Target, an anti-sigma factor antagonist from Actinoplanes: MQVGTTPAVDGVITVHAAGELDMETVDLLDHGLRAALAVPGVTMVVADLAATSFCDSSGLNMLDRFYADATAEGVAFWLDPIHPAVRRVLEIAGMAQSLTRPSRSAG

Starting binder, a nanobody: EVQLVESGGGLVQPGGSLRLSCAASGGDSNYKSDGWFRQAPGKEREFVAAIYTSYGVTAYADSVKGRFTISADNSKNTAYLQMNSLKPEDTAVYYCAKRRPGNLVDWGQGTLVTVSS

Predicted starting complex, target first:
Amino acid sequence: MQVGTTPAVDGVITVHAAGELDMETVDLLDHGLRAALAVPGVTMVVADLAATSFCDSSGLNMLDRFYADATAEGVAFWLDPIHPAVRRVLEIAGMAQSLTRPSRSAG
Amino acid sequence: EVQLVESGGGLVQPGGSLRLSCAASGGDSNYKSDGWFRQAPGKEREFVAAIYTSYGVTAYADSVKGRFTISADNSKNTAYLQMNSLKPEDTAVYYCAKRRPGNLVDWGQGTLVTVSS
């Protein structure tokens, strides 16, 4: 698994992950996400999982824990874009609503 | 009322070193992260380094990786930036920032670092 971070733009930091998210690799993405959260002035962290083709329960648990920590610190977090296989797993686990893009403001 | 005080700036020759400090005063704050930013004349403020204190995870701008080291002493609410192998392009006003719960950010007033032969 490879993890990369783009520089902040208007308080938004994107973390890119490619490969499989499982027990052997979850700490790499967790570290990248927490490095993004460390930057003072960050308002949003976006995980780009378009190239993350697999996510097991260890990956789901880490994403859920990071979401809770970011929310407690007032930082928005979601996954965008998401590989179809991972979106399916999030839907089955009931996590898609909290971890994917919130409702559009056009309402 | 919390105030951040930077210190350690100054004039240094290329290849030299400086250590910046950023201390919080004026109250109890549960800081979650510390960061350093810099702004050179005529340029936008740019990120330099950050540390997430609970986990010890660090982040650095590519331009300073391997030369600068951020650290924190949570018992003193103080962050440090060790700057080694300084280059003229590191010349800037350096600002510390500290993030509190609720995504509240305190900023220092800045300390000037000049790298010139």
């Amino acid at each position: 698994m490879q993890v990369g971070t783009t520089p902040a733009v208007d308080g938004v930091i994107t973390v890119h992950a490619a490969g499989e998210l499982d027990m052997e690799t979850v700490d790499l993405l967790d570290h990248g996400l927490r490095a993004a959260l460390a930057v003072p002035g960050v308002t949003m962290v976006v995980a780009d999982l378009a190239a993350t083709s697999f996510c097991d329960s260890s990956g789901l648990n880490m994403l859920d824990r990071f979401y809770a920590d970011a929310t407690a610190e007032g930082v928005a977090f979601w996954l965008d874009p998401i590989h179809p296989a991972v979106r399916r797993v999030l839907e089955i686990a009931g996590m898609a609503q909290s971890l994917t893009r919130p409702s559009r403001s056009a309402g | 009322e919390v105030q951040l005080v930077e210190s350690g700036g100054g004039l240094v020759q290329p290849g030299g070193s400086l250590r910046l400090s950023c201390a919080a005063s004026g109250g109890d704050s549960n800081y979650k992260s510390d960061g350093w930013f810099r702004q050179a004349p005529g340029k936008e403020r740019e990120f330099v380094a950050a540390i997430y204190t609970s986990y010890g995870v660090t982040a650095y701008a590519d331009s300073v990786k391997g030369r600068f080291t951020i650290s924190a002493d949570n018992s003193k609410n103080t962050a440090y930036l060790q700057m080694n192998s300084l280059k003229p392009e590191d010349t800037a006003v350096y600002y510390c920032a500290k993030r509190r719960p609720g995504n509240l950010v305190d900023w220092g007033q800045g300390t000037l670092v000049t790298v010139s032969s």

The target site comprises helix residues H31, R34, A35, L37, A38, D69 and E73, plus loop residues V39 to T43, G74 and V75. Numbering runs sequentially along each chain, with no antibody scheme. All structures and outcomes here are a model's predictions, unverified by measurement. Each candidate mutates the incumbent, the best binder so far.

## Candidate 1

Does S to V at position 33 make a weaker or stronger partner for the target? Weaker, the model predicts. This CDR1 mutation trades a hydroxyl for a branched hydrocarbon, but neither binder docks reliably, so contacts cannot explain the loss.

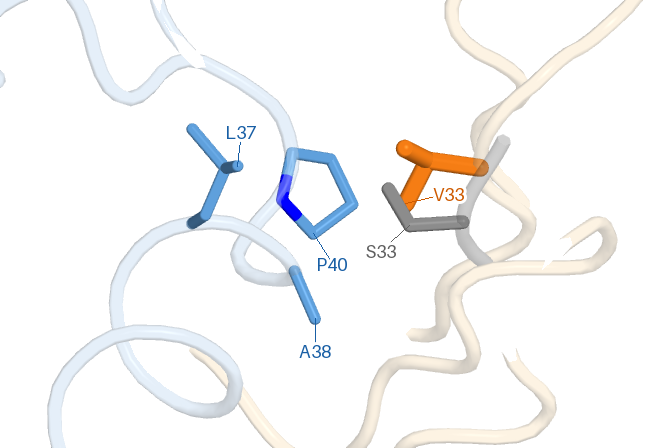
S to V at position 33 near target L37, A38 and P40, with the old side chain gray, the new one orange and the target's residues blue. In every panel, a dashed line is a polar contact in that particular model; the description keeps to bonds found in a majority of the models.

## Candidate 2

Can you tell whether N to Q at position 103 improves affinity? No, predicted affinity drops. The CDR3 amide grows by one carbon, and again there is no dependable pose to interpret.

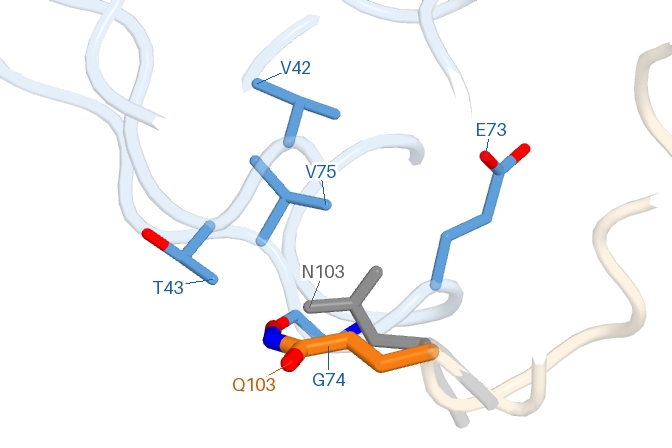
N to Q at position 103 near target V42, E73 and G74.

## Candidate 3

Does D to A at position 34 weaken binding? No, it is predicted to strengthen it. A credible pose emerges, with this CDR1 alanine brushing target A38 and P40. That nonpolar patch probably suits a methyl group better than a charged carboxylate. This candidate becomes the incumbent.

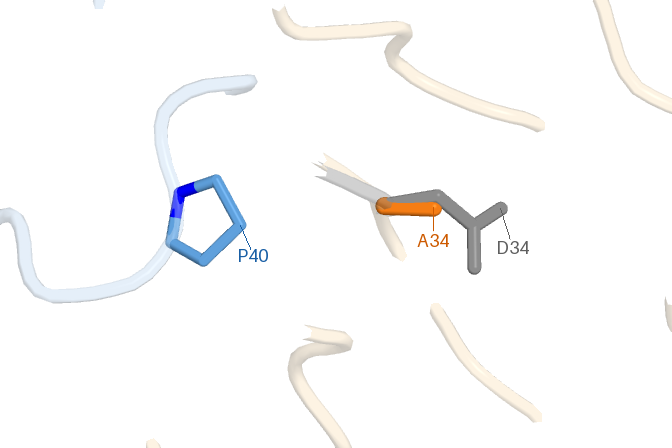
D to A at position 34 near target P40.

## Candidate 4

What do A to V at position 59, A to V at 97 and N to W at 103 do to binding? They weaken it greatly in the model, and the pose becomes uncertain. In the incumbent, A59 rests on target A35 and A97 on P40, while N103 hydrogen-bonds to the backbone of target V42 and E73 and lies against G74. Added bulk may crowd these contacts, though no single mutation can be blamed.

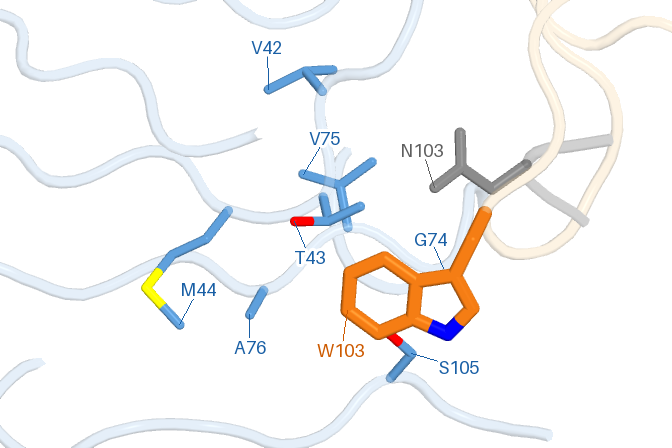
N to W at position 103 near target V42, T43, G74 and V75.

## Candidate 5

With Y to M at position 31 and Y to F at 55, does the binder hold more tightly than the incumbent? No, far less tightly, by prediction. Binder Y31 has no lasting target contact, while Y55 in CDR2 leans on target R34. The variant loses its defined pose, for reasons these contacts leave unclear.

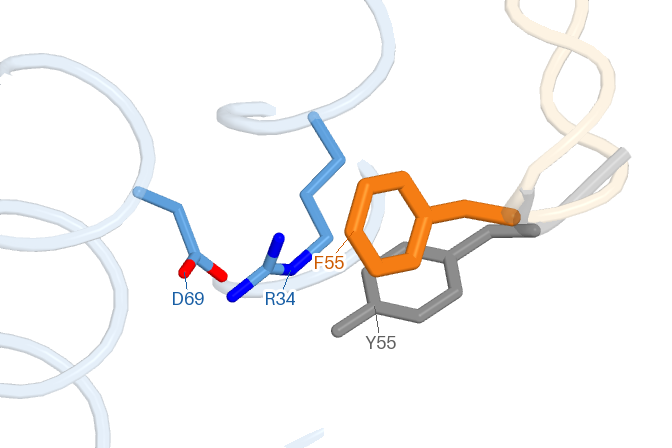
Y to F at position 55 near target R34 and D69.

## Candidate 6

Do K to R at position 32, Y to H at 52 and Y to F at 55 make a weaker or stronger partner? Stronger, the model suggests, and all three carry forward. Binder R32 only grazes target E73, where lysine packs. H52 keeps tyrosine's hydrogen bond to E73 and its packing on A38 and E73, but gives up L37. F55 trades packing on target R34 for light contact with R34, L37, D69 and E73. The smaller rings may settle more easily here, but the credit belongs to the set.

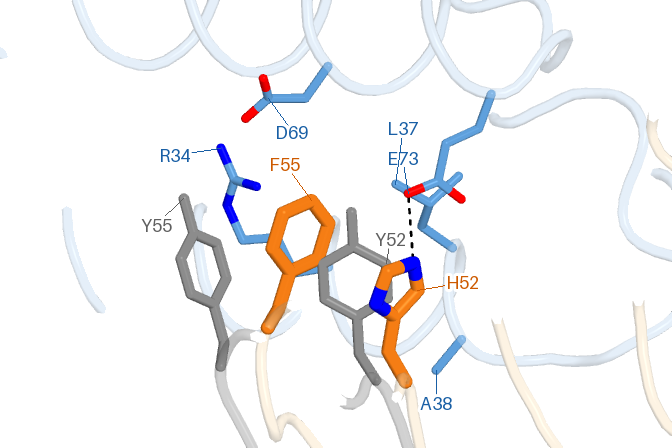
Y to H at position 52 and Y to F at 55 near target R34, L37, A38, D69 and E73.

## Candidate 7

Would you expect R to K at position 32, A to S at 34 and H to Y at 52 to improve affinity? No, computed affinity drops steeply, and docking becomes unreliable. Two reversions alter the residues meeting target E73, while serine brings a hydroxyl to the nonpolar A38 and P40. Either change could contribute.

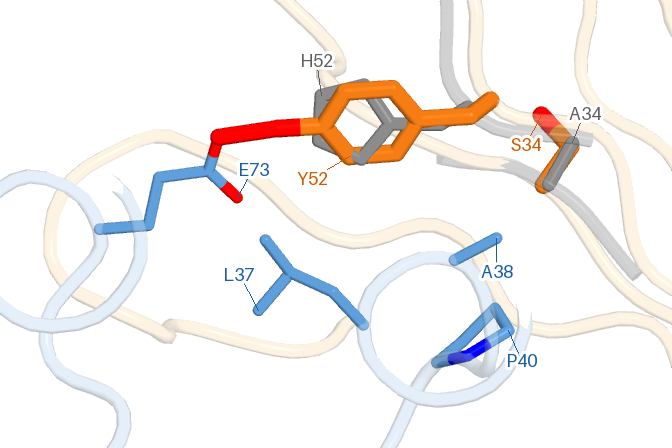
H to Y at position 52 and A to S at 34 near target L37, A38, P40 and E73.

## Candidate 8

Does G to D at position 35 weaken binding? Yes, severely in the model, leaving no trustworthy pose. The CDR1 glycine just reaches target P40, so aspartate probably forces bulk and charge into a tight, nonpolar space.

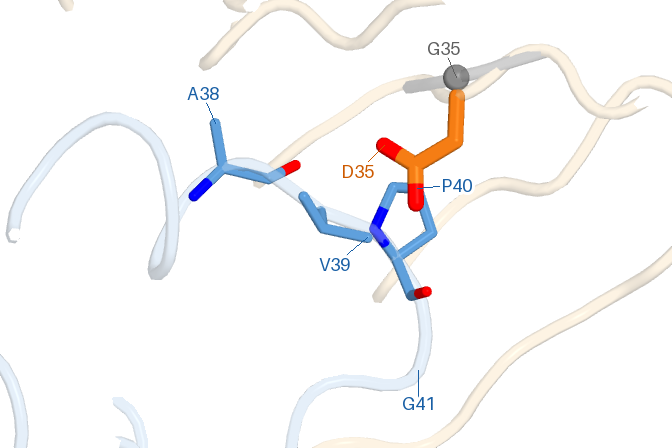
G to D at position 35, overlaid on the earlier design's pose, near target A38, V39, P40 and G41.

## Candidate 9

What does R to L at position 99 do to binding? It sharply weakens predicted binding and unsettles the pose. This CDR3 arginine forms a salt bridge with target E73 and a hydrogen bond to the L37 backbone. Leucine's side chain can do neither, which likely explains the loss.

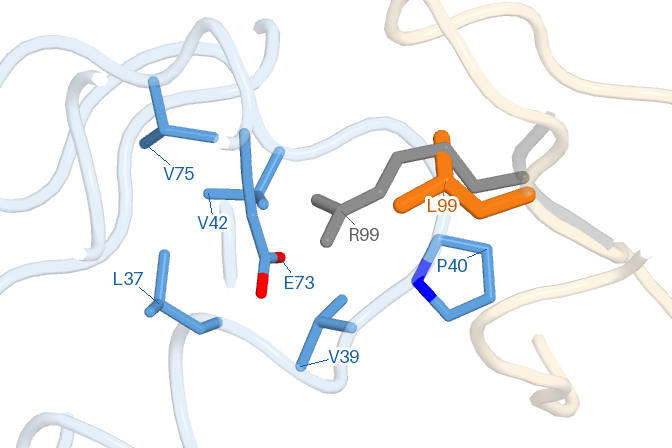
R to L at position 99 near target L37, V39 and E73.

## Candidate 10

With G to P at position 35, does the binder hold more tightly than the incumbent? No, it is expected to bind much less tightly, with no clear pose. Glycine's light contact with target P40 may depend on its small size and flexible backbone, and proline offers neither.

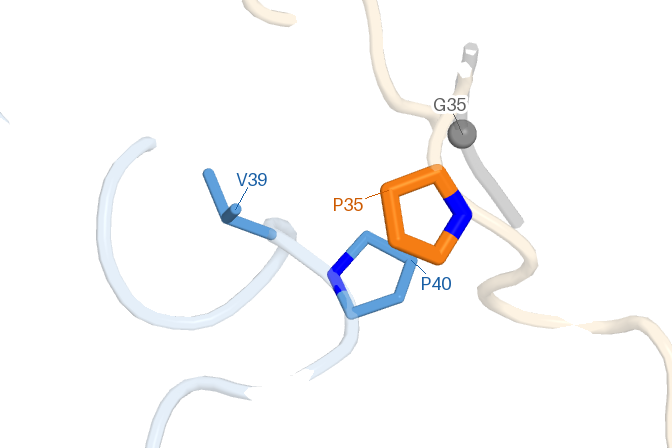
G to P at position 35, overlaid on the earlier design's pose, near target V39 and P40.

## Candidate 11

Do S to V at position 33, I to V at 51 and T to S at 58 make a weaker or stronger partner? Much weaker, it appears from the model, which cannot place the variant reliably. Binder S33 sits against target A38 and hydrogen-bonds to its backbone, while I51 and T58 merely skim target A38 and A35, respectively. Losing the serine hydroxyl is a plausible cause, though it is not isolated here.

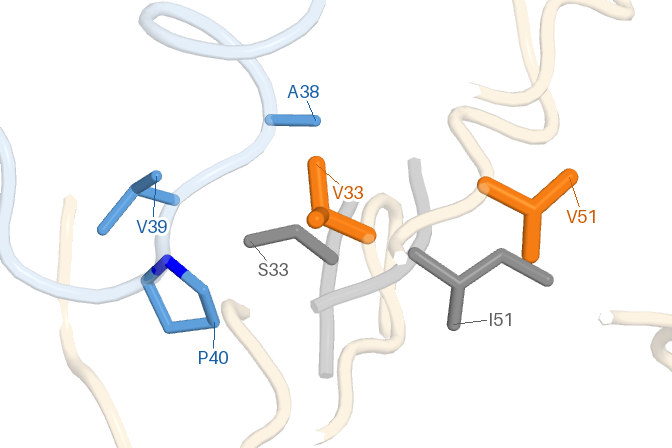
S to V at position 33 and I to V at 51 near target A38, V39 and P40.

## Candidate 12

Can you say whether S to K at position 33 improves affinity? No, predicted affinity plummets and the pose is lost. Lysine can donate hydrogen bonds, but is probably too long to replace serine against the backbone of target A38.

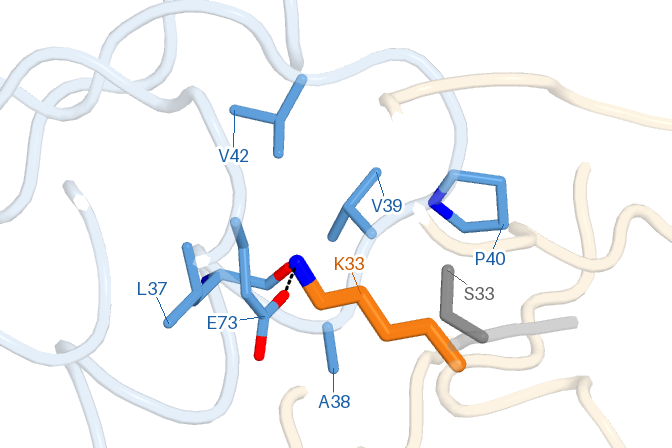
S to K at position 33 near target L37, A38, V39 and E73.

## Candidate 13

Do Y to M at position 31 and S to N at 33 weaken binding? No, they strengthen it in the model, and both join the incumbent. Binder N33 keeps the hydrogen bond to the target A38 backbone, though not serine's packing. Position 31 makes no persistent contact before or after. A short polar side chain seems to suit position 33, but the gain cannot be assigned to either mutation.

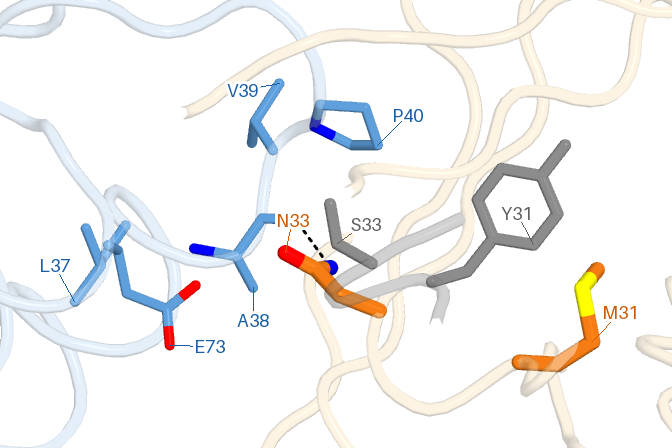
S to N at position 33 and Y to M at 31 near target L37, A38 and V39.

## Candidate 14

What does R to G at position 100 do to binding? It strengthens predicted binding, making this candidate the incumbent. Neither residue steadily touches the target, and binder V57 loses its packing on target H31, so contacts do not explain the gain. Glycine might let CDR3 relax beside R99.

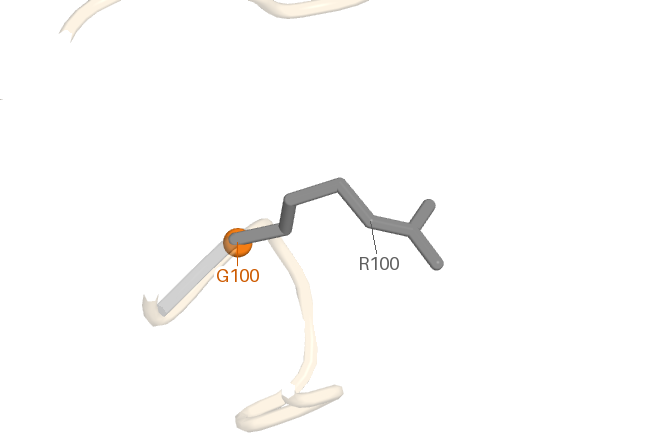
R to G at position 100, with no target residue close enough to draw.

## Candidate 15

With A to Y at position 34, does the binder hold more tightly than the incumbent? No, far less tightly in the model. Alanine grazes target P40, and the much larger tyrosine only grazes A38 and P40. Binder V57 gains packing on target A35, but N103 loses its hydrogen bond to the V42 backbone and its packing on G74. The ring probably nudges the binder away from these loops.

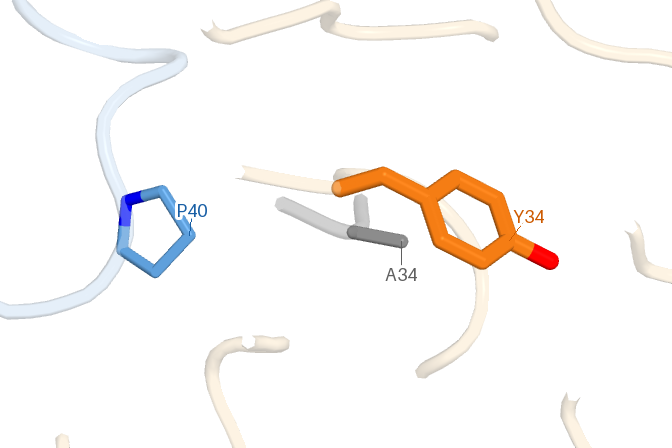
A to Y at position 34 near target P40.

## Candidate 16

Does L to K at position 104 make a weaker or stronger partner? Apparently neither, as modelled, so the incumbent stays. Neither CDR3 side chain keeps contact with the target, which may be why the added charge matters little.

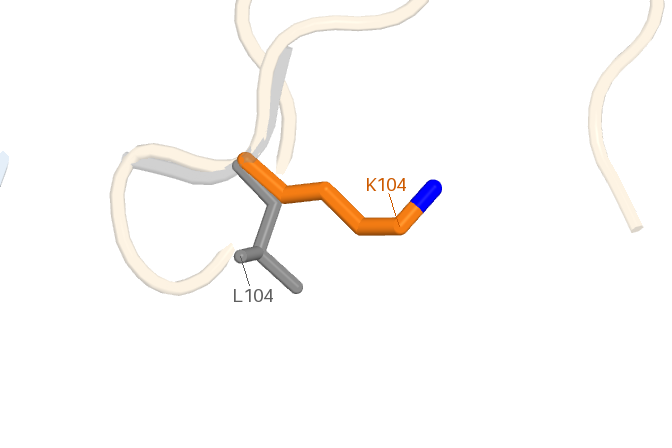
L to K at position 104, with no target residue close enough to draw.

## Candidate 17

Do you think L to R at position 104 improves affinity? No, predicted affinity is steady. Like leucine, arginine finds no lasting partner on the target, and the incumbent stands.

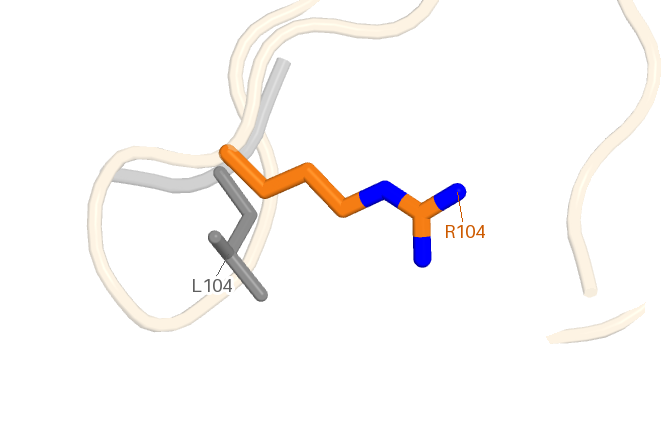
L to R at position 104, with no target residue close enough to draw.

## Candidate 18

Do R to Y at position 32, G to A at 35 and F to L at 55 weaken binding? Yes, the model says they do. Binder R32's salt bridge to target E73 gives way to a glancing tyrosine contact. F55 covers target R34, L37 and D69, whereas leucine keeps only L37. Binder A35 and R99 now press on target P40, but binder F37 and A97 lose it, and A50 loses target V39. These losses seem to outweigh the new packing, with no mutation singled out.

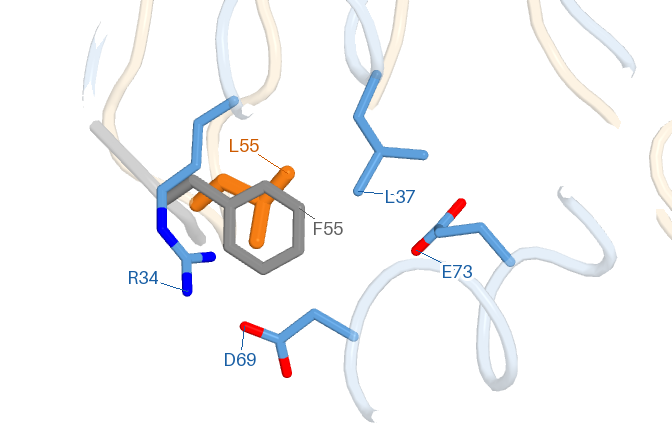
F to L at position 55 near target R34, L37, D69 and E73.

## What the target wants

The best design is candidate 14, with a confidently modelled interface and far stronger predicted binding than the start. It carries M31, R32, N33, A34, H52, F55 and G100.

Its sequence: EVQLVESGGGLVQPGGSLRLSCAASGGDSNMRNAGWFRQAPGKEREFVAAIHTSFGVTAYADSVKGRFTISADNSKNTAYLQMNSLKPEDTAVYYCAKRGPGNLVDWGQGTLVTVSS

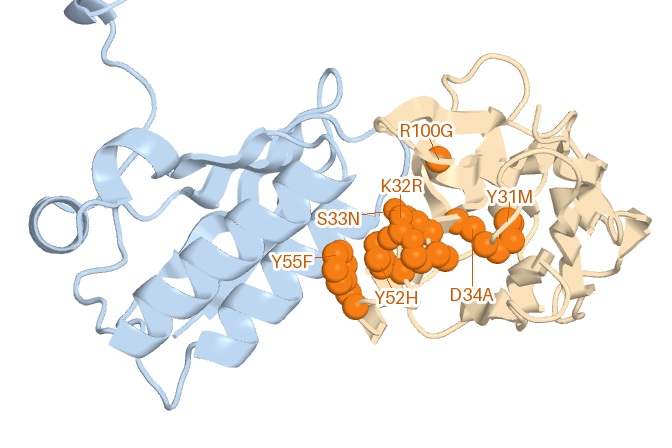
The final complex, with the target pale blue, the binder pale orange and side chains that differ from the start as orange spheres.

The predictions favor positive charges and hydrogen-bonding groups around target E73: binder R32 and R99 form salt bridges, and H52 adds a hydrogen bond. They also favor polar partners for the target's backbone, with binder N33 bonding to A38, R99 to L37 and V39, and N103 to V42 and G74.

Nonpolar packing completes the modelled interface. Binder F37, A97 and V105 surround target P40, while F47 and A50 meet V39. Along the helices, binder F55 covers target R34, L37 and D69, V57 meets R34, and A59 meets A35.

Near target P40, the predictions favor small residues, alanine at binder position 34 and glycine at 35. Glycine is also preferred to arginine at 100, while 104 tolerates a positive charge. The model argues against aspartate or tyrosine at 34, aspartate or proline at 35, valine or lysine at 33, leucine at 99, and enlarging N103.